# Side-chain chemistry at a nanobody interface with a DUF86 protein

The site considered here, on a bacterial DUF86 domain-containing protein, mixes nonpolar helical surface with lysines and acidic residues. A binder must cover the hydrocarbon while leaving the neighbouring charges either solvated or paired.

Target sequence: MSRSLKLYLEDILNSIRKIKSYTNQMTQAELSEDELKFDAVVYNLQIIGEATKNIPEDIRDRQIHIEWKKIIALRNIITHAYFSIDDEIVWDIIQTKLDPLKTCIELILKTENLEDNNEL

Starting nanobody (VHH): EVQLLESGGGEVQPGGSLRLSCAASGFTFSLGYMSWYRQAPGKQREWVSVIGRKHMTLYAESVKGRFTISRDNAKNTLYLQMSSLRAEDTAVYYCAKDKSFFSWTPEYWGQGTLVTVKP

Predicted complex (target, then binder):
């Protein structure tokens, strides 16, 4: 059974929530030394990248402030070259990229979630 | 003052190869996050590749497997090795310095170098 667009968007939001919860009040050094949390963060970044591939291009293209191609590229690196993942880069994503992405996904949900017989 | 100067553009046949260079100055190059963008006629500028301070690289799907980004910190130079070139790769290619690896927009741009893949 294939997933709906709504479920992919919710997967992204849920993974953002998990990453923020796992890293709450941590420093970069603390995250880098916590193998379990680091792996959980990277796993959730992979989920975000995979779900992003399932957002139609025309929907993504309307949100030009997000570099969707970089998000998808990150998933590919995680899948194929996990040992190449740089702690510093993961930390920067957590600190500066998750909130803008969350806002963007919430907007898409509103636009597409008007199927309760309304459009935005 | 940050300066980025691209070179190596030119005309090439489909399937051919080119190597672009970007000479950088005005910052500590080894600490920079460096990227390539391109802009085809009538299109918006698009991201091509980024390289971090270490060996982490990302590529747009349209160029993955055909293009290789690299840097020479001793020469303050960023490279883009392009192979298996196609007509859709025709564009002005820009060297860029990003504030972070995952930046949405670069801090600084070069002037660009034109790559033309002839039919």
């Amino acid at each position: 059974m294939s997933r709906s667009l709504k479920l992919y968007l919710e997967d992204i939001l849920n993974s953002i929530r998990k990453i923020k919860s796992y890293t709450n009040q941590m420093t970069q050094a603390e995250l880098s030394e916590d193998e379990l949390k680091f792996d959980a963060v990277v796993y959730n970044l992979q989920i975000i990248g995979e779900a992003t591939k399932n957002i139609p291009e025309d929907i993504r293209d309307r949100q030009i402030h997000i570099e969707w191609k970089k998000i998808i590229a990150l998933r590919n690196i995680i899948t194929h070259a996990y040992f190449s993942i740089d702690d510093e880069i993961v930390w920067d994503i957590i600190q500066t990229k998750l909130d803008p992405l969350k806002t963007c996904i919430e907007l898409i949900l509103k636009t597409e979630n008007l199927e309760d017989n309304n459009e935005l | 003052e940050v300066q980025l100067l691209e070179s190596g553009g030119g005309e090439v046949q489909p399937g051919g190869s080119l190597r672009l260079s970007c000479a950088a100055s005005g910052f500590t190059f080894s600490l920079g996050y460096m990227s390539w963008y391109r802009q085809a006629p009538g299109k918006q500028r698009e991201w091509v590749s980024v390289i971090g301070r270490k060996h982490m690289t990302l590529y747009a799907e349209s160029v993955k497997g055909r293009f290789t980004i690299s840097r020479d910190n001793a020469k303050n130079t960023l490279y883009l090795q392009m192979s298996s070139l196609r007509a859709e790769d025709t564009a002005v290619y820009y060297c860029a310095k990003d504030k972070s690896f995952f930046s949405w927009t670069p801090e600084y741009w070069g002037q660009g170098t034109l790559v033309t893949v002839k039919p």

All structures and effects on binding are computed by a predictive model, not measured. Numbering is sequential along each chain and follows no antibody scheme. Residues belong to the binder unless identified as the target's.

Of the binder's complementarity-determining regions (CDRs), CDR3 initially lies against target K70, I93 and their neighbours, while CDR2 covers target A73, I77, I85 and I89. Framework residue W47 rests on target K69, K70 and A73.

## CDR3 and the flank of CDR2

Design 1 introduces F102W at a CDR3 position whose phenyl ring sits among target K70, I71, L74, I93 and K97. The mutation is predicted to be strongly damaging, and the starting design is kept. No reliable binding pose emerges, possibly because the larger indole ring cannot fit between the target helices.

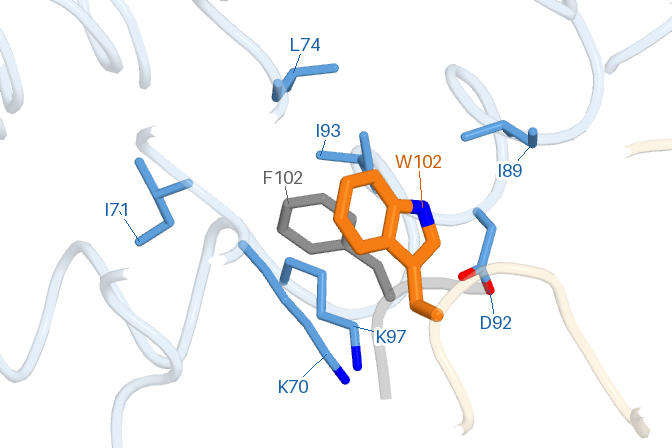
F102W, with the old side chain in gray, the new one in orange and target residues, including K70, L74 and I93, in blue. The close-ups each come from a single predicted structure, whose polar contacts are dashed; some don't hold up in repeat predictions, and the text doesn't count them.

Design 2 carries S103Q, replacing a serine that makes a backbone hydrogen bond with target K70. This too is predicted to be severely damaging. The binder cannot be placed with confidence, which suggests that a longer side chain hinders the loop's close approach.

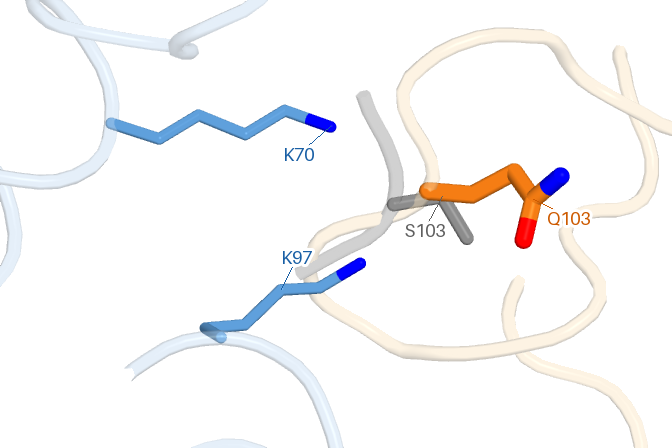
S103Q beside target K70 and K97.

Design 3 combines T57A in CDR2 with W104F in CDR3. T57 only grazes target I77, whereas W104 lies against target I66, E67 and K97. The pair is predicted to be advantageous, and both mutations are carried forward. A57 remains peripheral, and F104 rests on target E67 and K70. Elsewhere, L58 reaches target K70, K64 meets target N76, and S103 gains a hydrogen bond to target E67. A smaller ring may let the loop settle more closely, although neither mutation is tested alone.

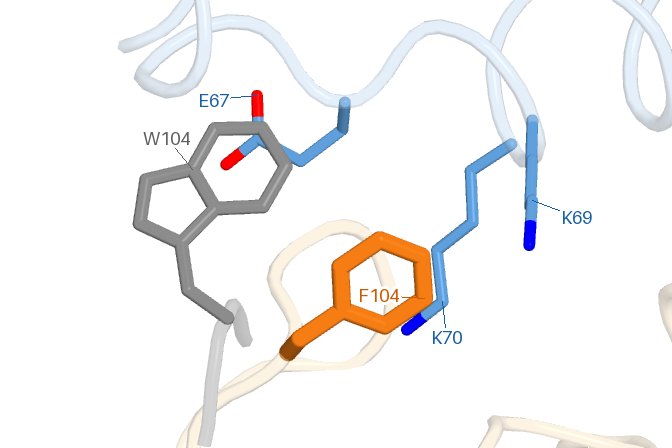
W104F near target E67, K69 and K70, with the old binder laid onto the new pose.

In design 4, F101Y adds a hydroxyl to a residue that contacts target I89 and forms a backbone hydrogen bond with target K70. Relative to design 3, it is predicted to be highly damaging. The complex has no dependable pose, perhaps because the hydroxyl lacks room or a polar partner beside the target isoleucine.

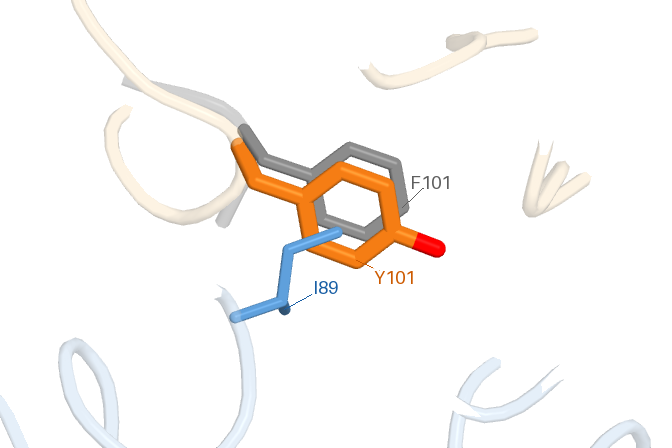
F101Y beside target I89, with the variant laid onto the earlier design's pose.

Design 5 makes the mutation F102M, removing the ring that still touches target K70, I71, L74, I93 and K97. Methionine is predicted to be strongly advantageous, and this becomes the best design so far. M102 keeps contact with target K70, I93 and K97 but gives up the others. Its flexible, unbranched chain may fit with less strain, which could matter more than touching additional residues.

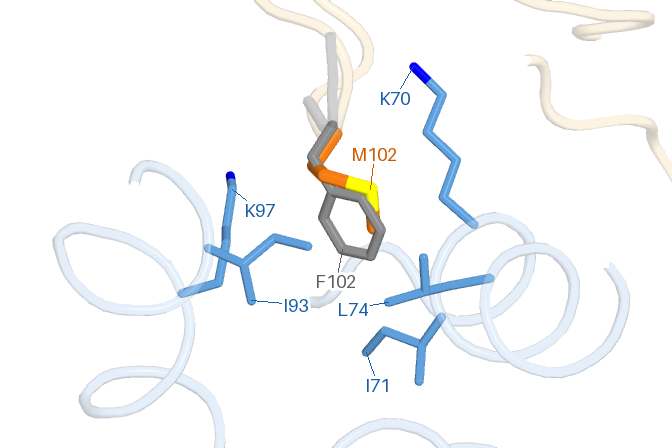
F102M among target K70, I71, L74, I93 and K97.

Design 6 pairs F101V with F104P. The ring of F101 lies on target I89, and that of F104 on target E67 and K70. The combination is predicted to be damaging and is set aside. V101 preserves the contacts of F101, but P104 touches only target E67. L58 loses target K70 and L74, and S103 loses its hydrogen bond to target E67. New polar links, from Y33, K54 and S100 to target E88, D87 and D92 respectively, apparently fail to compensate. The cost cannot be assigned to either mutation alone.

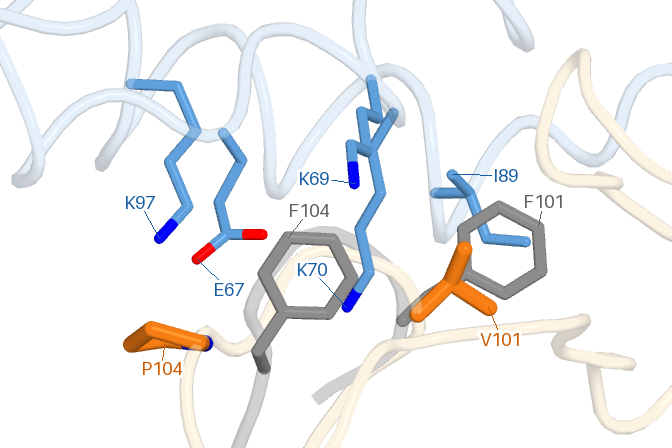
F101V and F104P with target residues including E67, K70 and I89.

## CDR2 and the central CDR3 contacts

Design 7 introduces A57Y, where alanine makes only glancing contact with target I77. The predicted effect is strongly damaging. Y57 finds no lasting partner, and although M56 gains target I77, L58 loses target K70 and E61 loses its hydrogen bond to target N76. The bulky ring may shift the surrounding binder surface without adding any packing of its own.

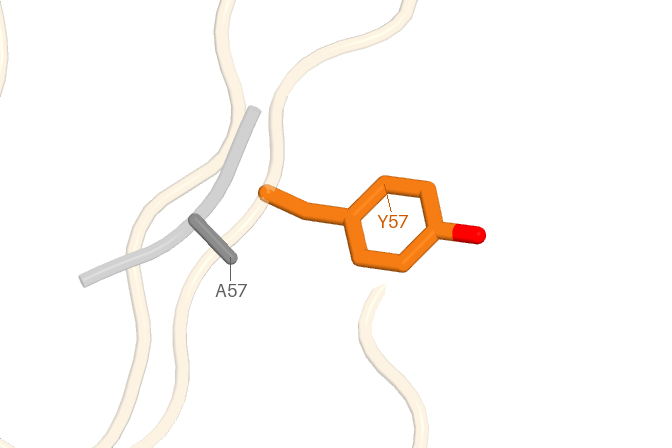
A57Y, with no target residue close enough to be drawn.

Design 8 carries S103K and F104P. At this stage S103 hydrogen-bonds to target E67 and K97 and keeps its backbone bond with target K70, while F104 leans on target E67 and K70. Together the mutations are predicted to be severely damaging, leaving no credible pose. Lysine could crowd the serine's site and repel target K97, and proline could distort the loop, but their effects are not separated here.

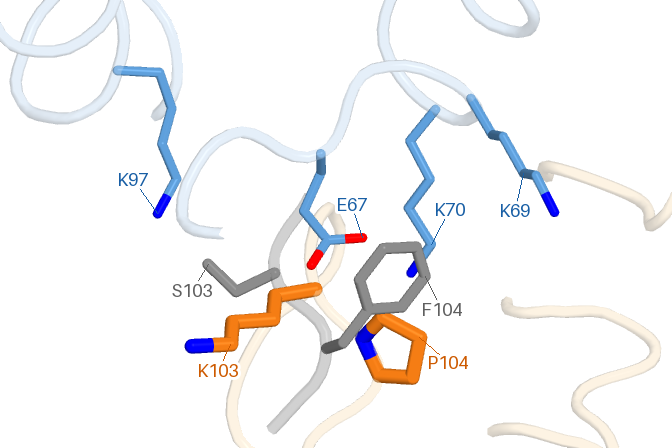
S103K and F104P near target E67, K69, K70 and K97.

Design 9 combines M56I with M102F. M56 lies along target I85, D86 and I89, and M102 against target K70, I93 and K97. Replacing both is predicted to be highly damaging, and the binding geometry becomes uncertain. Reversing the mutation of design 5 could by itself explain a large loss, so little can be concluded about I56.

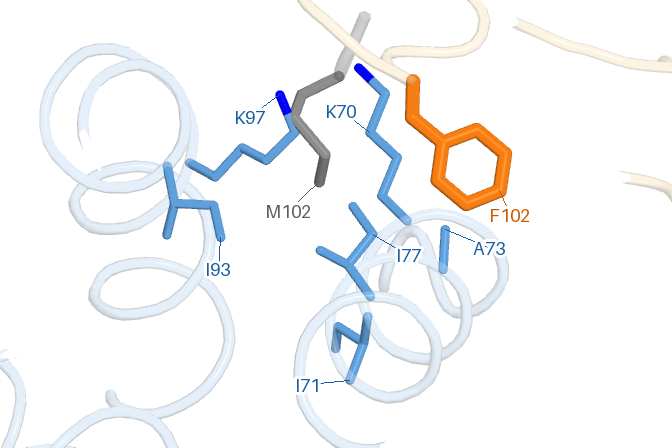
M102F with target residues including K70, I71, I93 and K97.

In design 10, H55G removes a CDR2 side chain that has no persistent contact with the target. The change is predicted to be advantageous, and this replaces design 5 as the best design so far. G55 makes no steady contact either, but K54 gains a salt bridge to target D87 and M56 extends to target S84. Glycine permits backbone angles that other residues disfavor, which may help the loop present both neighbours.

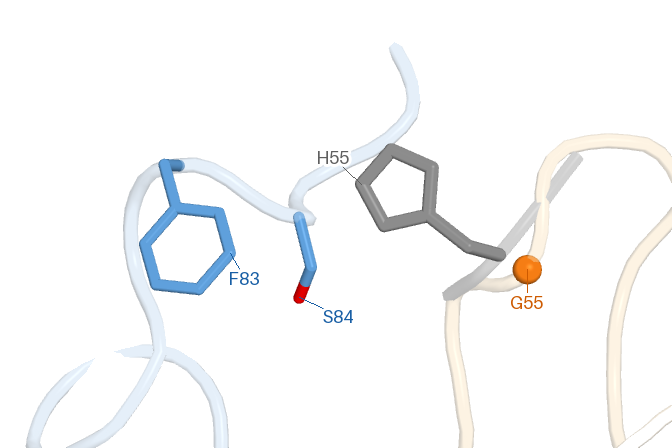
H55G near target F83 and S84.

Design 11 places L58D at a position that contacts target K70, A73, L74 and I77. Aspartate is predicted to be strongly damaging, and no trustworthy pose results. The likely reason is the cost of stripping water from a carboxylate against a mostly nonpolar patch, even with a lysine nearby.

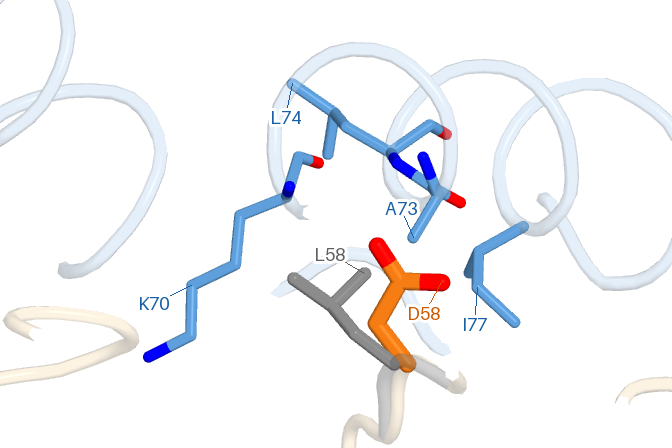
L58D against target K70, A73, L74 and I77, with the variant laid onto the earlier design's pose.

## Along the CDR3 loop

Design 12 carries M102L, where methionine now touches target K70 and I93. Although chemically conservative, the mutation is predicted to be severely damaging. L102 keeps both contacts and adds target K97, and F104 gains a backbone hydrogen bond with target E67. However, M56 loses target S84, L58 loses target K70, and K64 loses a hydrogen bond to target N76. The branched side chain may fit only by shifting the rest of the binder.

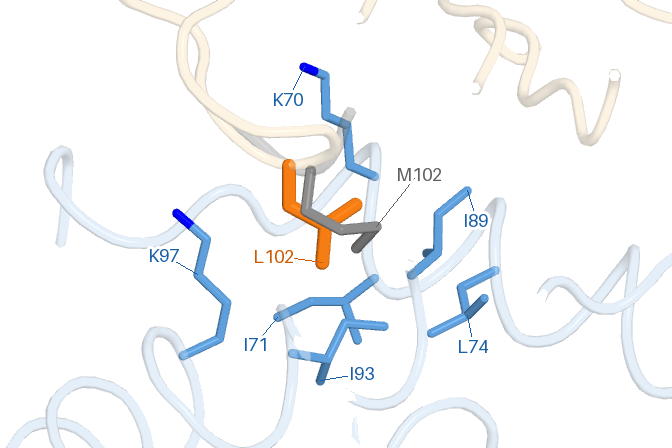
M102L among target residues including K70, I93 and K97.

Design 13 introduces P106A at a proline that does not consistently touch the target. It is predicted to be damaging. A106 likewise has no steady contact. D98 gains a salt bridge to target K70, but M56 parts from target S84 and S103 no longer bonds to target E67. The proline may act indirectly, by restraining the shape of CDR3.

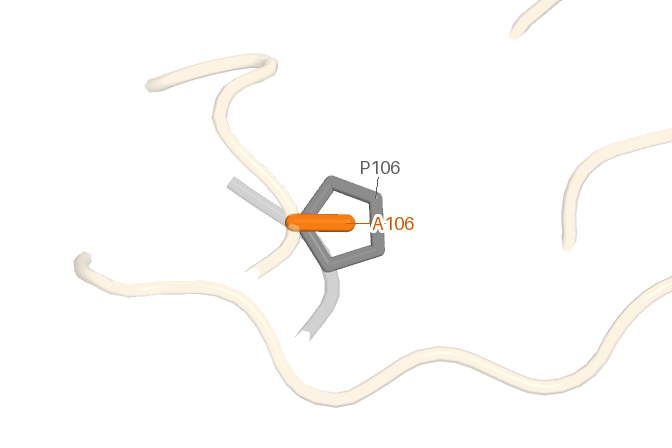
P106A, with no target residue near enough to appear.

In design 14, S103R replaces the serine that hydrogen-bonds to target E67 and K97 and, through the backbone, target K70. The outcome is predicted to be highly damaging, with no well-defined pose. Arginine could in principle pair with target E67, but its length, and perhaps its charge near the target lysines, seems to outweigh that possibility.

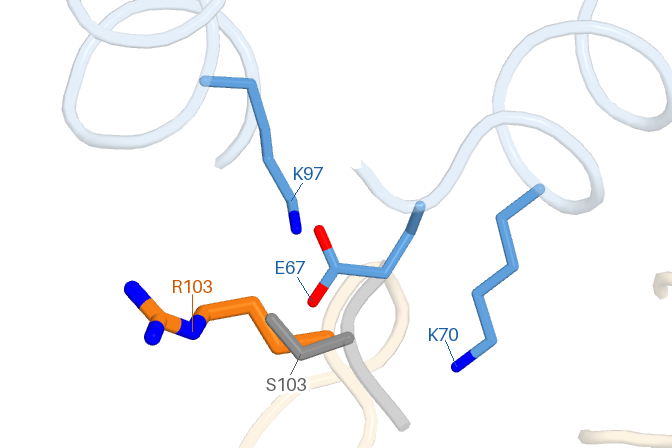
S103R beside target E67, K70 and K97.

Design 15 makes M102F alone, exchanging the methionine on target K70 and I93 for the original ring. Compared with design 10, this is predicted to be damaging. F102 retains those contacts and adds target E67, I71, L74 and K97. As in design 5, broader contact does not bring better predicted binding, possibly because a rigid ring adapts less well to this space.

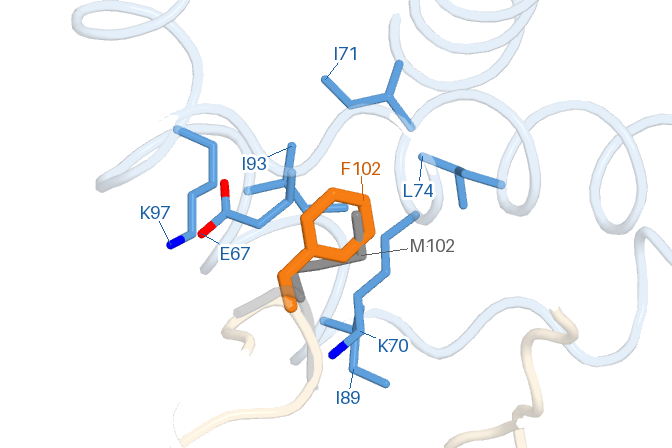
M102F among target residues including E67, K70, L74 and I93.

Design 16 applies S103Q to the best design so far, in which the serine bonds to target E67, K70 and K97. Glutamine is again predicted to be strongly damaging, although this time the contacts can be read. The backbone bond with target K70 survives and F104 gains one with target E67, but Q103 merely rests against target E67 and K97 without hydrogen bonding. Serine's short reach appears to put a polar group where those partners can use it.

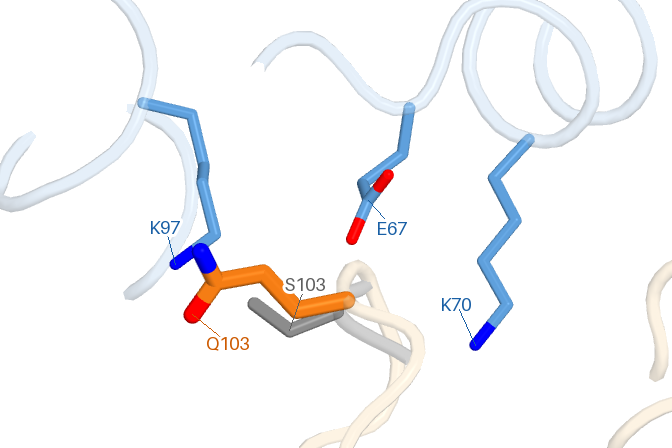
S103Q beside target E67, K70 and K97.

## The methionine contacts of CDR2 and CDR3

Design 17 combines M56N with M102F. M56 spans target S84, I85, D86 and I89, while M102 meets target K70 and I93. The pair is predicted to be severely damaging, and the binder has no reliable placement. Because M102F alone costs less in design 15, asparagine probably adds to the harm, being too short and polar to reproduce methionine's packing.

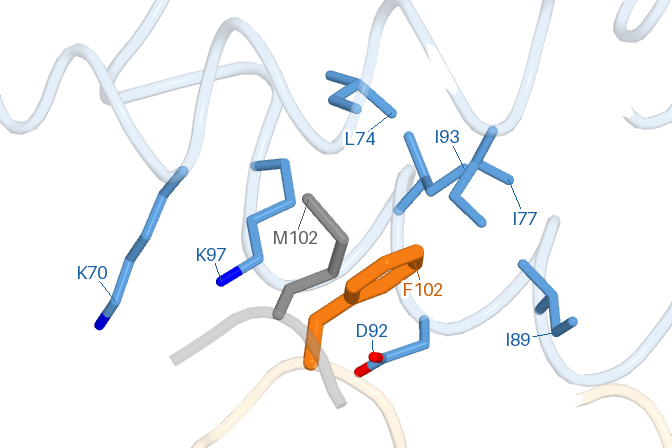
M102F with target residues including K70, L74, I93 and K97.

Design 18 introduces M56Y alone, at the same contact with target S84, I85, D86 and I89. Tyrosine is predicted to be highly damaging. There is no convincing pose from which to read contacts, but a broad, rigid ring may be unable to follow this surface as methionine does.

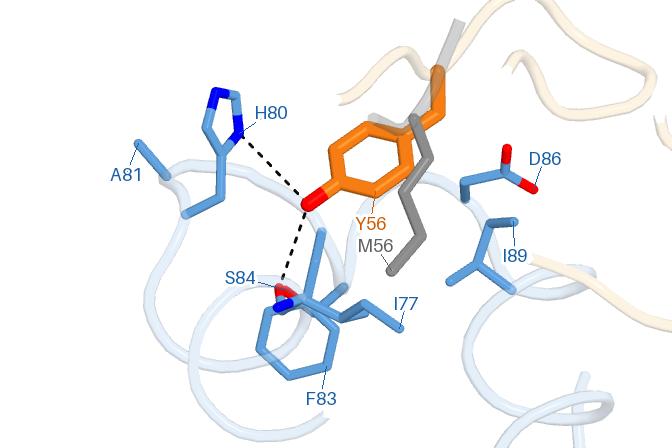
M56Y with target residues including F83, S84, D86 and I89.

## The complete interface

The best design overall is design 10, which carries H55G, T57A, F102M and W104F. Together these mutations are predicted to be strongly advantageous relative to the start, and the interface is modelled with confidence.

Final sequence: EVQLLESGGGEVQPGGSLRLSCAASGFTFSLGYMSWYRQAPGKQREWVSVIGRKGMALYAESVKGRFTISRDNAKNTLYLQMSSLRAEDTAVYYCAKDKSFMSFTPEYWGQGTLVTVKP

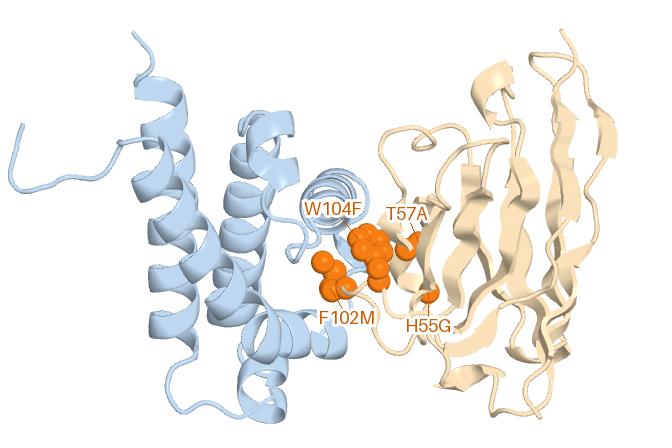
The whole final complex, with the target in pale blue, the binder in pale orange and side chains that differ from the start as orange spheres.

The predictions favor a binder that pairs well-fitted nonpolar side chains with short polar contacts. In CDR3, this means phenylalanine at 101 against target I89, flexible methionine at 102 against target K70 and I93, and serine at 103 bonding to target E67 and K97. Phenylalanine at 104 covers target E67 and K70, although its support comes only from paired mutations.

In CDR2, the predictions favor methionine at 56 along target S84, I85, D86 and I89, and leucine at 58 on the helix bearing target A73 and I77. Glycine at 55, a small residue at 57 and, in CDR3, proline at 106 appear to help through loop shape. Around these positions, W47 supplies framework packing, R53 and K54 pair with target E88 and D87, and E61 and K64 bond to target N76, though none of these is varied.

The changes to avoid, by the same predictions, are a hydroxyl on the ring at 101, leucine or aromatic rings at 102, long side chains at 103, tyrosine at 56 or 57, and a negative charge at 58. Across the modelled interface, fit appears to matter more than added bulk or extra contacts.